The target is a NUDIX domain-containing protein from Enterococcus gallinarum, possibly a single domain of it, and the binder is a nanobody. Nothing here was measured in a lab: both the structures and the effect of each mutation are computed.

Target sequence: MDEKLYFSYVVIITKYKGKYLFVKHKDRETFEIPGGKIDPGETAYEAAKRELFEETGALLFSVQKIFYYEVSTSSKTDYGIVFVSDITKKGMS

Starting nanobody: QVQLQESGGGLVQAGSSLRLACAATGSNFSLFNMGWYRQAPGKQRGMVAIIDILGNTNYADSVKGRFTISRDNAKNTVYLQMNSLKPEDTATYYCHALDLGKRDHHGRPGDYWGQGTQVTVSS

This is the structural model for those sequences.
Amino acid sequence: MDEKLYFSYVVIITKYKGKYLFVKHKDRETFEIPGGKIDPGETAYEAAKRELFEETGALLFSVQKIFYYEVSTSSKTDYGIVFVSDITKKGMS
Amino acid sequence: QVQLQESGGGLVQAGSSLRLACAATGSNFSLFNMGWYRQAPGKQRGMVAIIDILGNTNYADSVKGRFTISRDNAKNTVYLQMNSLKPEDTATYYCHALDLGKRDHHGRPGDYWGQGTQVTVSS
């Protein structure tokens, strides 16, 4: 409960077949590490899994928290959480 | 306000090397995902190399093995070492930063570009 209110963003440093994945959204010019906002009612872990699937097509993977950091965006202190992931199987993304 | 300033471009002969640098000011560089992009006349800007906050990298196939991106967080600077330059590497090179520590009204990381530095490779 309190943890959900404390964290607003996830970032997933993602490896697949020995290489680090960066994603390019079709409306965007740049490549980014997978991530996004934590949705209402999600834990940070649930958000990381959802973002990873949505952005990379990951089907079988590990997800592990490694650290968090402050984000400057609001009157409240927000945080982002960095996860690492090793994808062992993915579909078409 | 994040500002990025590229340097190190110029006119060189094919086979030569250049080292580009991009100095960042105005925020916590250790939380920046950094990249180099390039644009030749008549083409869209394309990714050359990217480096994340932990130092993991990715490269366009056309530069793999010849170019190396690196970062020095103590100097707030990202570099692009360009070896074995070819005429097709001729372009304006842009430094790009994605600031994971600052978010806009939509929750997007701050997205910043330098003004570009010209690299021209003659045959």

Residues are numbered sequentially along each chain, not by an antibody scheme. At the start, the nanobody's framework residues Y37, R45, M47 and W113 cover the target's E29–F31 loop. CDR2 rests on the target's I13, Y20, F22 and F67, and CDR1 touches its Y69. CDR3 reaches across the target's Y9, V11, Y69 and V71, with G101 making a backbone hydrogen bond to the target's S72. Each variant is compared with the template, meaning the best design so far.

K102, in the binder's CDR3, only grazes the target's S72. Might the K102F variant be expected to bind more poorly?

Prediction: No, binding should be similar, and the template stays. The ring packs on the target's S72 and the binder's R103 gains a backbone hydrogen bond there, but hydrogen bonds to the target's Y69 are lost. The changes may cancel.

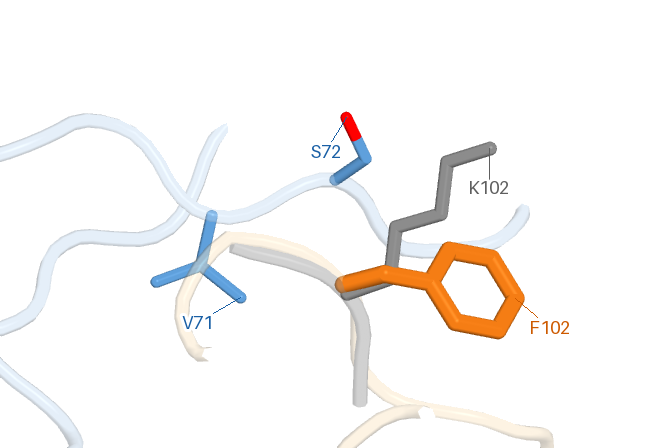
K102F beside the target's V71 and S72, with the old side chain gray, the new one orange and target residues blue. The close-ups each come from a single predicted structure, whose polar contacts are dashed; the text follows the consensus of the predictions, so the two can differ.

R108, in CDR3, lies against the target's R28, positive charge beside positive charge. Which binds more tightly, the R108D variant or the template?

Prediction: The template, by a wide margin. The variant has no reliable docked position. An opposite charge looks attractive on paper, and the contacts do not explain the loss.

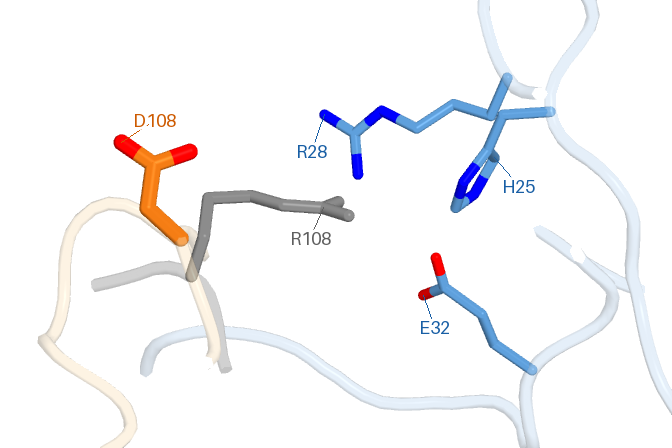
R108D laid onto the template's pose, with the target's H25, R28 and E32.

G107, in CDR3, brushes the target's Y9 and K37. How does G107L look for binding?

Prediction: Very poor, with no convincing placement on the target. Glycine takes little room and allows unusual backbone angles, and the loop may need either property.

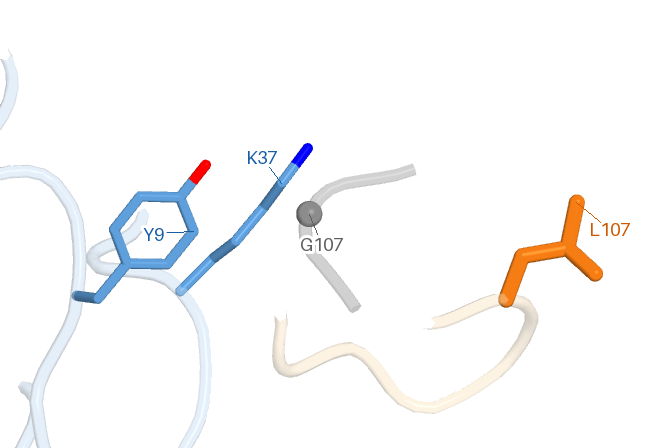
G107L laid onto the template's pose, near the target's Y9 and K37.

N33, in CDR1, makes only faint contact with the target's I33. Is it true that N33D would leave binding unaffected?

Prediction: No, binding would drop sharply, and the pose becomes uncertain. Aspartate is the same size but cannot donate a side-chain hydrogen bond, and its charge may be unwelcome near the target's E32.

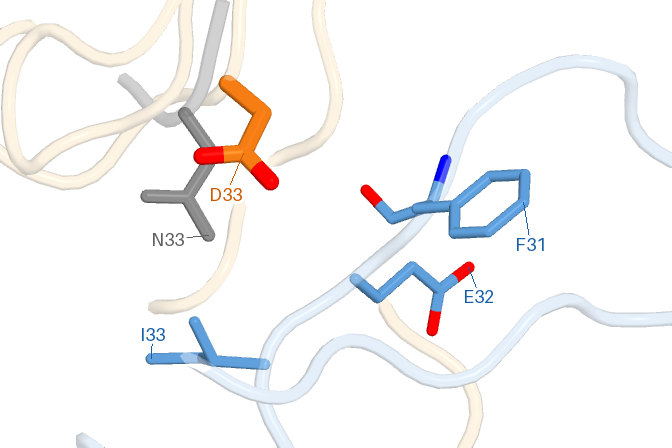
N33D with the target's F31, E32 and I33.

I50, in CDR2, packs between the target's F22 and F31. In which direction does I50V push binding?

Prediction: Upward, and this variant becomes the template. Valine keeps only the F22 contact. Elsewhere, the binder's R108 stops packing on the target's R28, which forms a salt bridge with the binder's D111. Removing a carbon may let the surfaces settle together more comfortably.

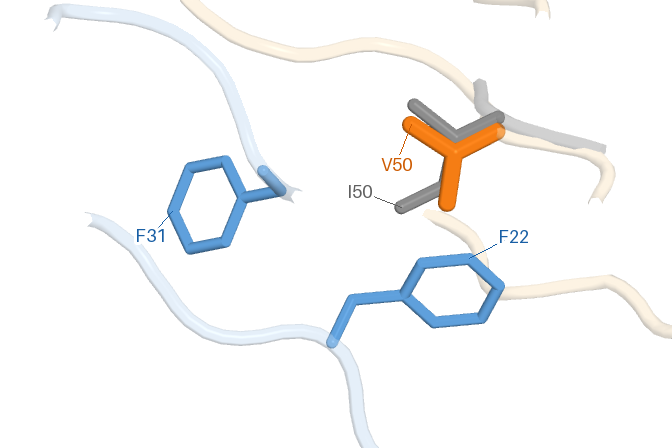
I50V with the target's F22 and F31.

The binder's G107 still just skims the target's Y9 and K37. Does G107I make the nanobody bind better?

Prediction: No, it binds far worse and finds no dependable pose. Isoleucine branches close to the backbone, so it probably strains or crowds this turn.

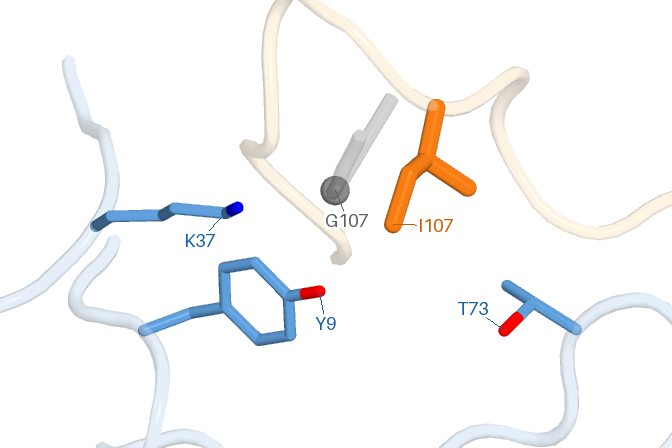
G107I with the target's Y9, K37 and T73.

G107R puts a long, charged side chain at that same lightly touching CDR3 position. Might this variant bind more poorly?

Prediction: Yes, much poorer binding is expected, again without a trustworthy pose. Since greasy and charged replacements fare alike, the likely problem is losing glycine's small size or flexibility.

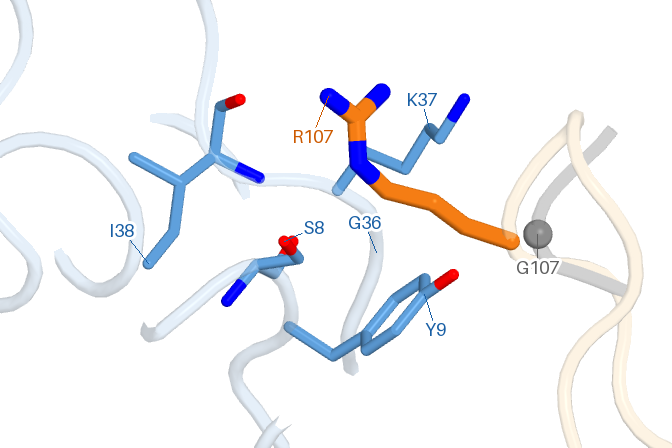
G107R laid onto the template's pose, with the target's S8, Y9, G36, K37 and I38.

L100, in CDR3, sits on the target's strand residues V11 and Y69. Compare the L100Y variant with the template: which binds more tightly?

Prediction: The L100Y variant, which becomes the template. Tyrosine keeps both contacts, reaches the target's I33 and hydrogen-bonds to its backbone. The binder's N33 also gains a hydrogen bond to the target's F31 backbone, although the D111 salt bridge goes. The ring seems to fill the hydrophobic patch more fully while offering a polar tip at its edge.

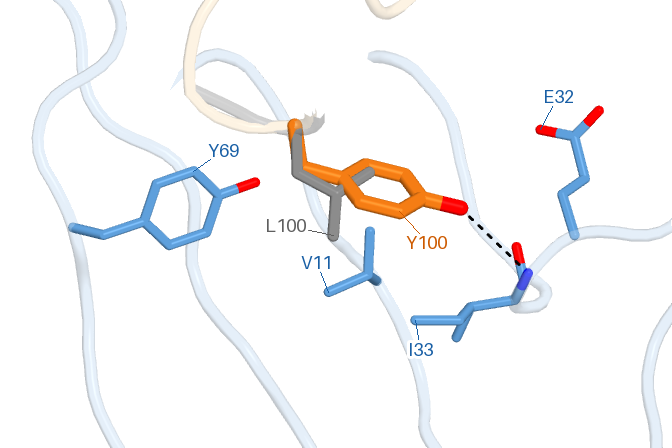
L100Y among the target's V11, E32, I33 and Y69.

With I50V and L100Y in place, the binder's K102 still barely meets the target's S72. How does K102F look for binding now?

Prediction: Unremarkable, with binding about unchanged, so lysine stays. The ring again leans on the target's S72, but a small polar residue probably offers it little hydrophobic surface to bury.

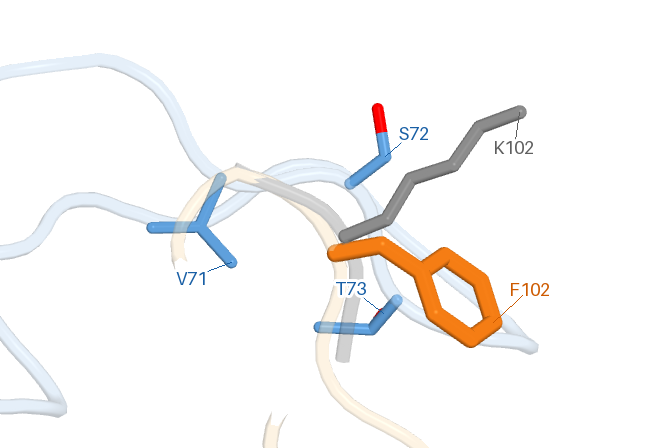
K102F with the target's V71, S72 and T73.

The binder's N33 now hydrogen-bonds to the backbone of the target's F31. Would N33W leave binding unaffected?

Prediction: No, binding would fall steeply. Tryptophan keeps that bond and adds packing on the target's F22, E32 and I33, but the binder's D52 loses the target's F22 and its I53 loses the target's I33. Taken with N33D, this suggests a site suited to a small, neutral, polar residue.

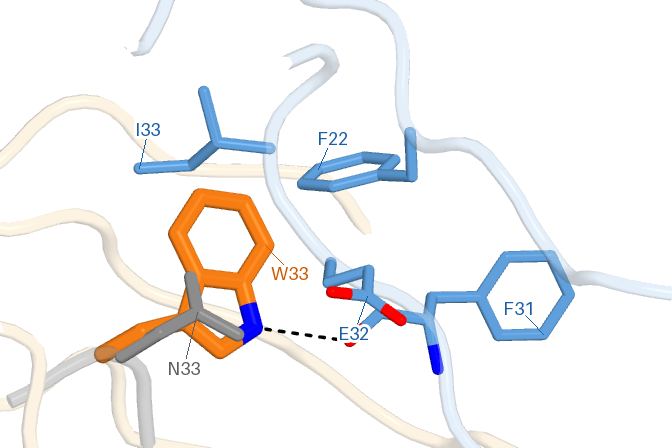
N33W among the target's F22, F31, E32 and I33.

On this template too, the binder's G107 lies lightly by the target's Y9 and K37. Which way does G107L push binding?

Prediction: Far downward. The nanobody shifts, leucine finds no steady partner, and framework and CDR2 contacts are lost. The loop appears to depend on glycine here as well.

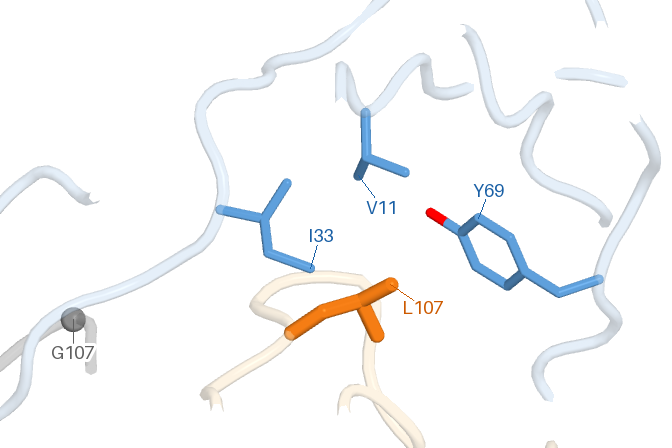
G107L with the old binder laid onto the new pose, showing the target's V11, I33 and Y69.

L31, in CDR1, rests on the target's Y69. Does L31W improve binding?

Prediction: No, it binds worse. Tryptophan touches the target's F67 as well as Y69, but the binder's D52 and I53 lose their contacts with the target's I13 and V82, respectively. The larger ring may nudge CDR2 out of place.

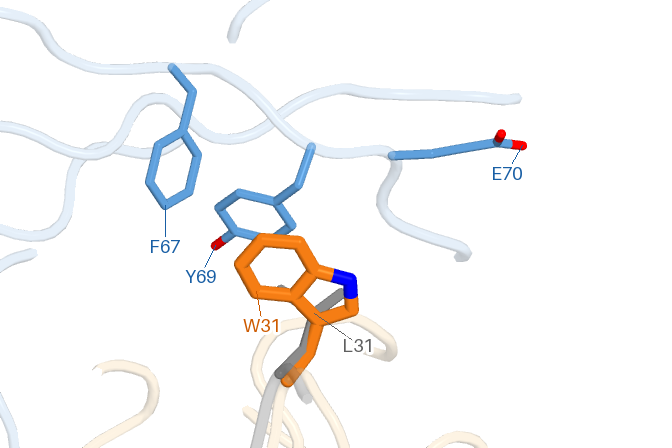
L31W with the target's F67, Y69 and E70.

L54, in CDR2, packs against the target's I13. Might the L54W variant be expected to bind more poorly?

Prediction: Yes, far more poorly. Tryptophan adds the target's I66 and V84, and the D111 salt bridge returns. However, the same D52 and I53 contacts disappear, along with a hydrogen bond from the binder's N56 to the target's Y20. Bulk probably disturbs the fit of its neighbours.

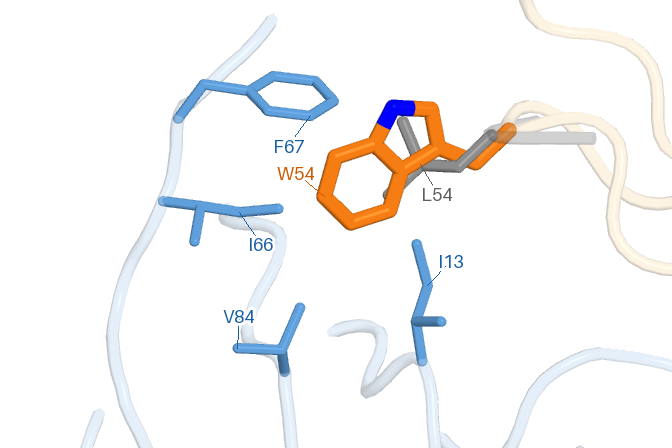
L54W with the target's I13, I66, F67 and V84.

L98, in CDR3, lies against the target's E32. Which binds more tightly, the L98A variant or the template?

Prediction: The L98A variant, which is carried forward. Alanine still touches the target's E32. The binder's Y100 and P109 gain backbone hydrogen bonds to the target's Y69 and R28, respectively, and the binder's R108 moves away from that like-charged arginine. A smaller side chain may give CDR3 room to settle beside this charged loop.

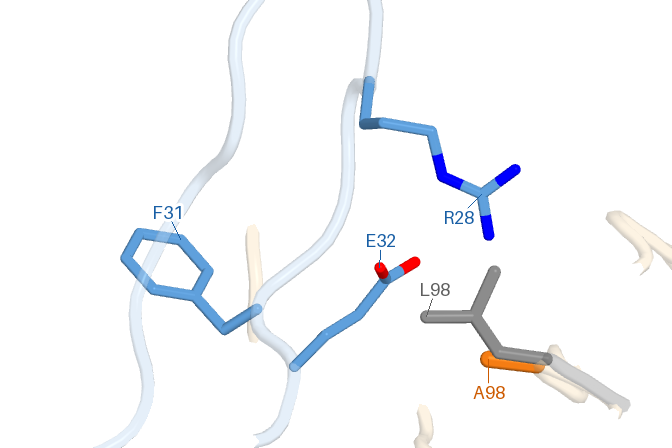
L98A with the target's R28, F31 and E32.

The binder's Y100 packs on the target's V11, I33 and Y69 and hydrogen-bonds to the latter two. How does Y100D look for binding?

Prediction: Very poor; binding deteriorates greatly. Aspartate holds on to Y69 alone, and the binder's N33 and I53 lose contacts too. A short, charged side chain probably leaves unfilled the hydrophobic patch that leucine and tyrosine covered.

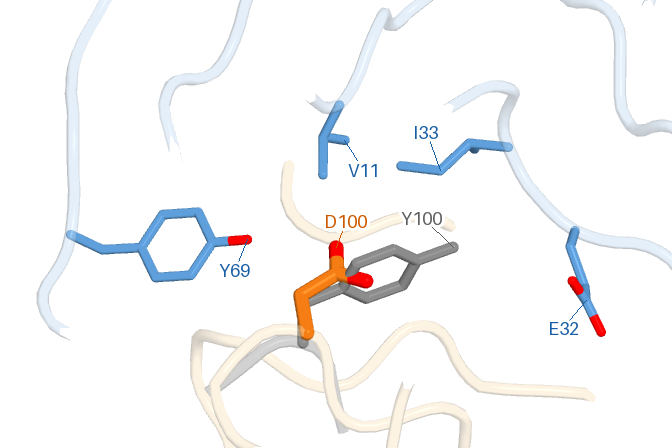
Y100D among the target's V11, E32, I33 and Y69.

R103, in CDR3, stretches over the target's Y9 and V71 and makes a backbone hydrogen bond with its S72. Is it true that R103Y would leave binding unaffected?

Prediction: Yes, essentially unaffected, so the template stands. Tyrosine covers the same two residues and trades the S72 bond for one to the target's Y69. A broad, flat side chain may matter more here than positive charge.

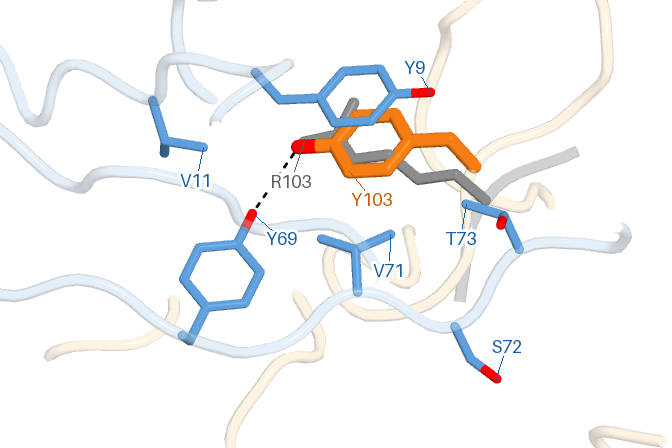
R103Y with the target's Y9, V11, Y69, V71, S72 and T73.

R103K keeps the charge of the arginine that lies on the target's Y9 and V71. In which direction does it push binding?

Prediction: Sharply downward. Lysine keeps V71 and finds the target's S8, T73 and D78, the last through a salt bridge, but it gives up Y9 and the S72 bond. The binder's I53 also loses its packing. Charge apparently cannot replace arginine's flat end.

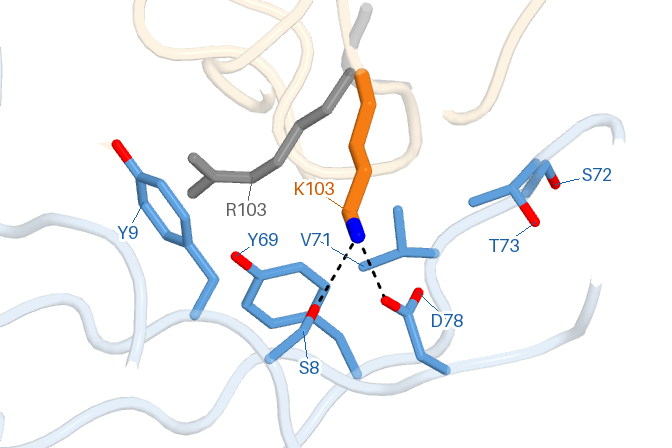
R103K with the target's S8, Y9, Y69, V71, S72, T73 and D78.

R103G removes that side chain from the target's Y9 and V71 altogether. Does the variant bind better?

Prediction: No, it binds much worse. Glycine merely grazes the target's T73, and the binder's I53 again comes away. Covering both Y9 and V71, as arginine and tyrosine do, seems to steady the wider interface.

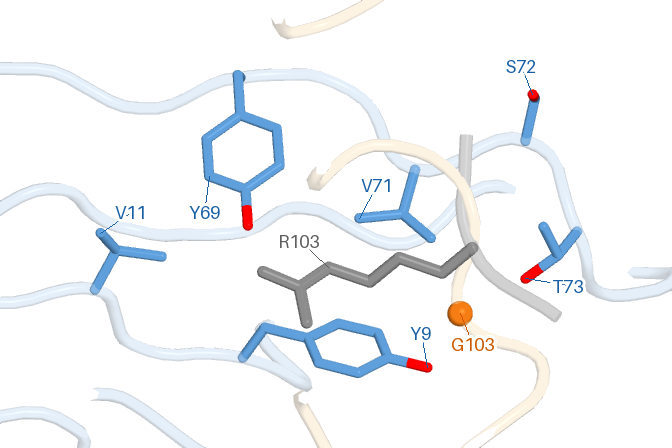
R103G with the target's Y9, V11, Y69, V71, S72 and T73.

H105, in CDR3, hardly touches the target's S74. Might the H105E variant bind more poorly?

Prediction: No, binding should be similar, and histidine stays. Glutamate makes no lasting target contact, so this position probably faces mostly solvent.

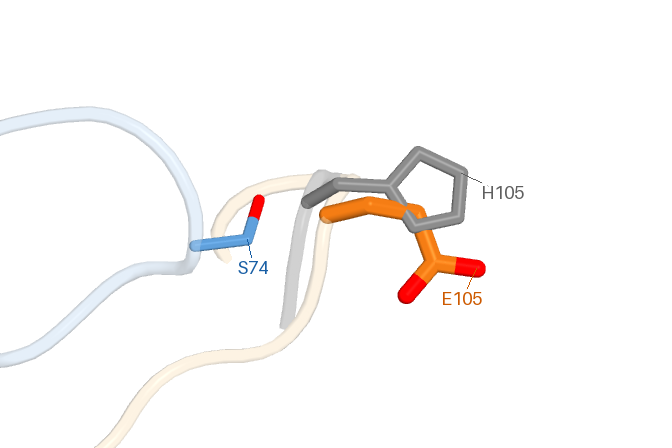
H105E near the target's S74.

The best design carries I50V, L98A and L100Y. It is predicted to bind far better than the starting nanobody, with a confidently modelled interface.

Final nanobody: QVQLQESGGGLVQAGSSLRLACAATGSNFSLFNMGWYRQAPGKQRGMVAVIDILGNTNYADSVKGRFTISRDNAKNTVYLQMNSLKPEDTATYYCHAADYGKRDHHGRPGDYWGQGTQVTVSS

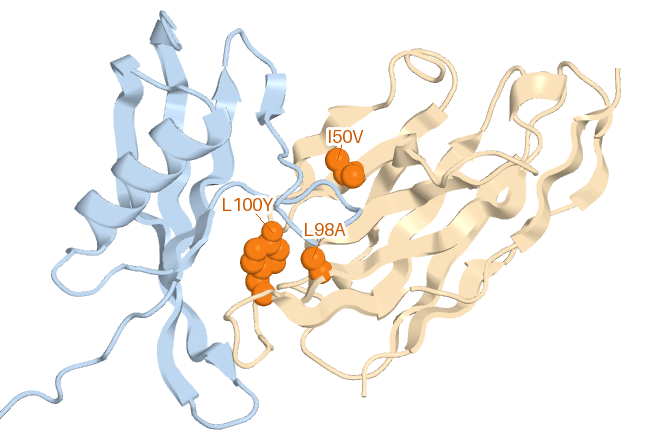
The final complex, with the target pale blue, the binder pale orange and side chains that differ from the start as orange spheres.

The predictions favor a binder with tyrosine at 100, covering the target's V11, I33 and Y69 and bonding to the I33 backbone. Position 103 needs a broad side chain, arginine or tyrosine, across the target's Y9 and V71. Around these, the final model keeps backbone pairing with the target's S72, framework contacts on its E29–F31 loop, and CDR2 against its I13, Y20, F22 and V82.

Smaller side chains are favored at binder positions 50 and 98, valine by the target's F22 and alanine by its E32. The predictions also favor keeping the binder's G107 and N33, and R108 over aspartate, while 102 and 105 tolerate the changes tried. They argue against tryptophan at 31, 33 or 54, aspartate at 33 or 100, and lysine or glycine at 103. On this target, extra contacts from a bulkier residue often come at the expense of its neighbours.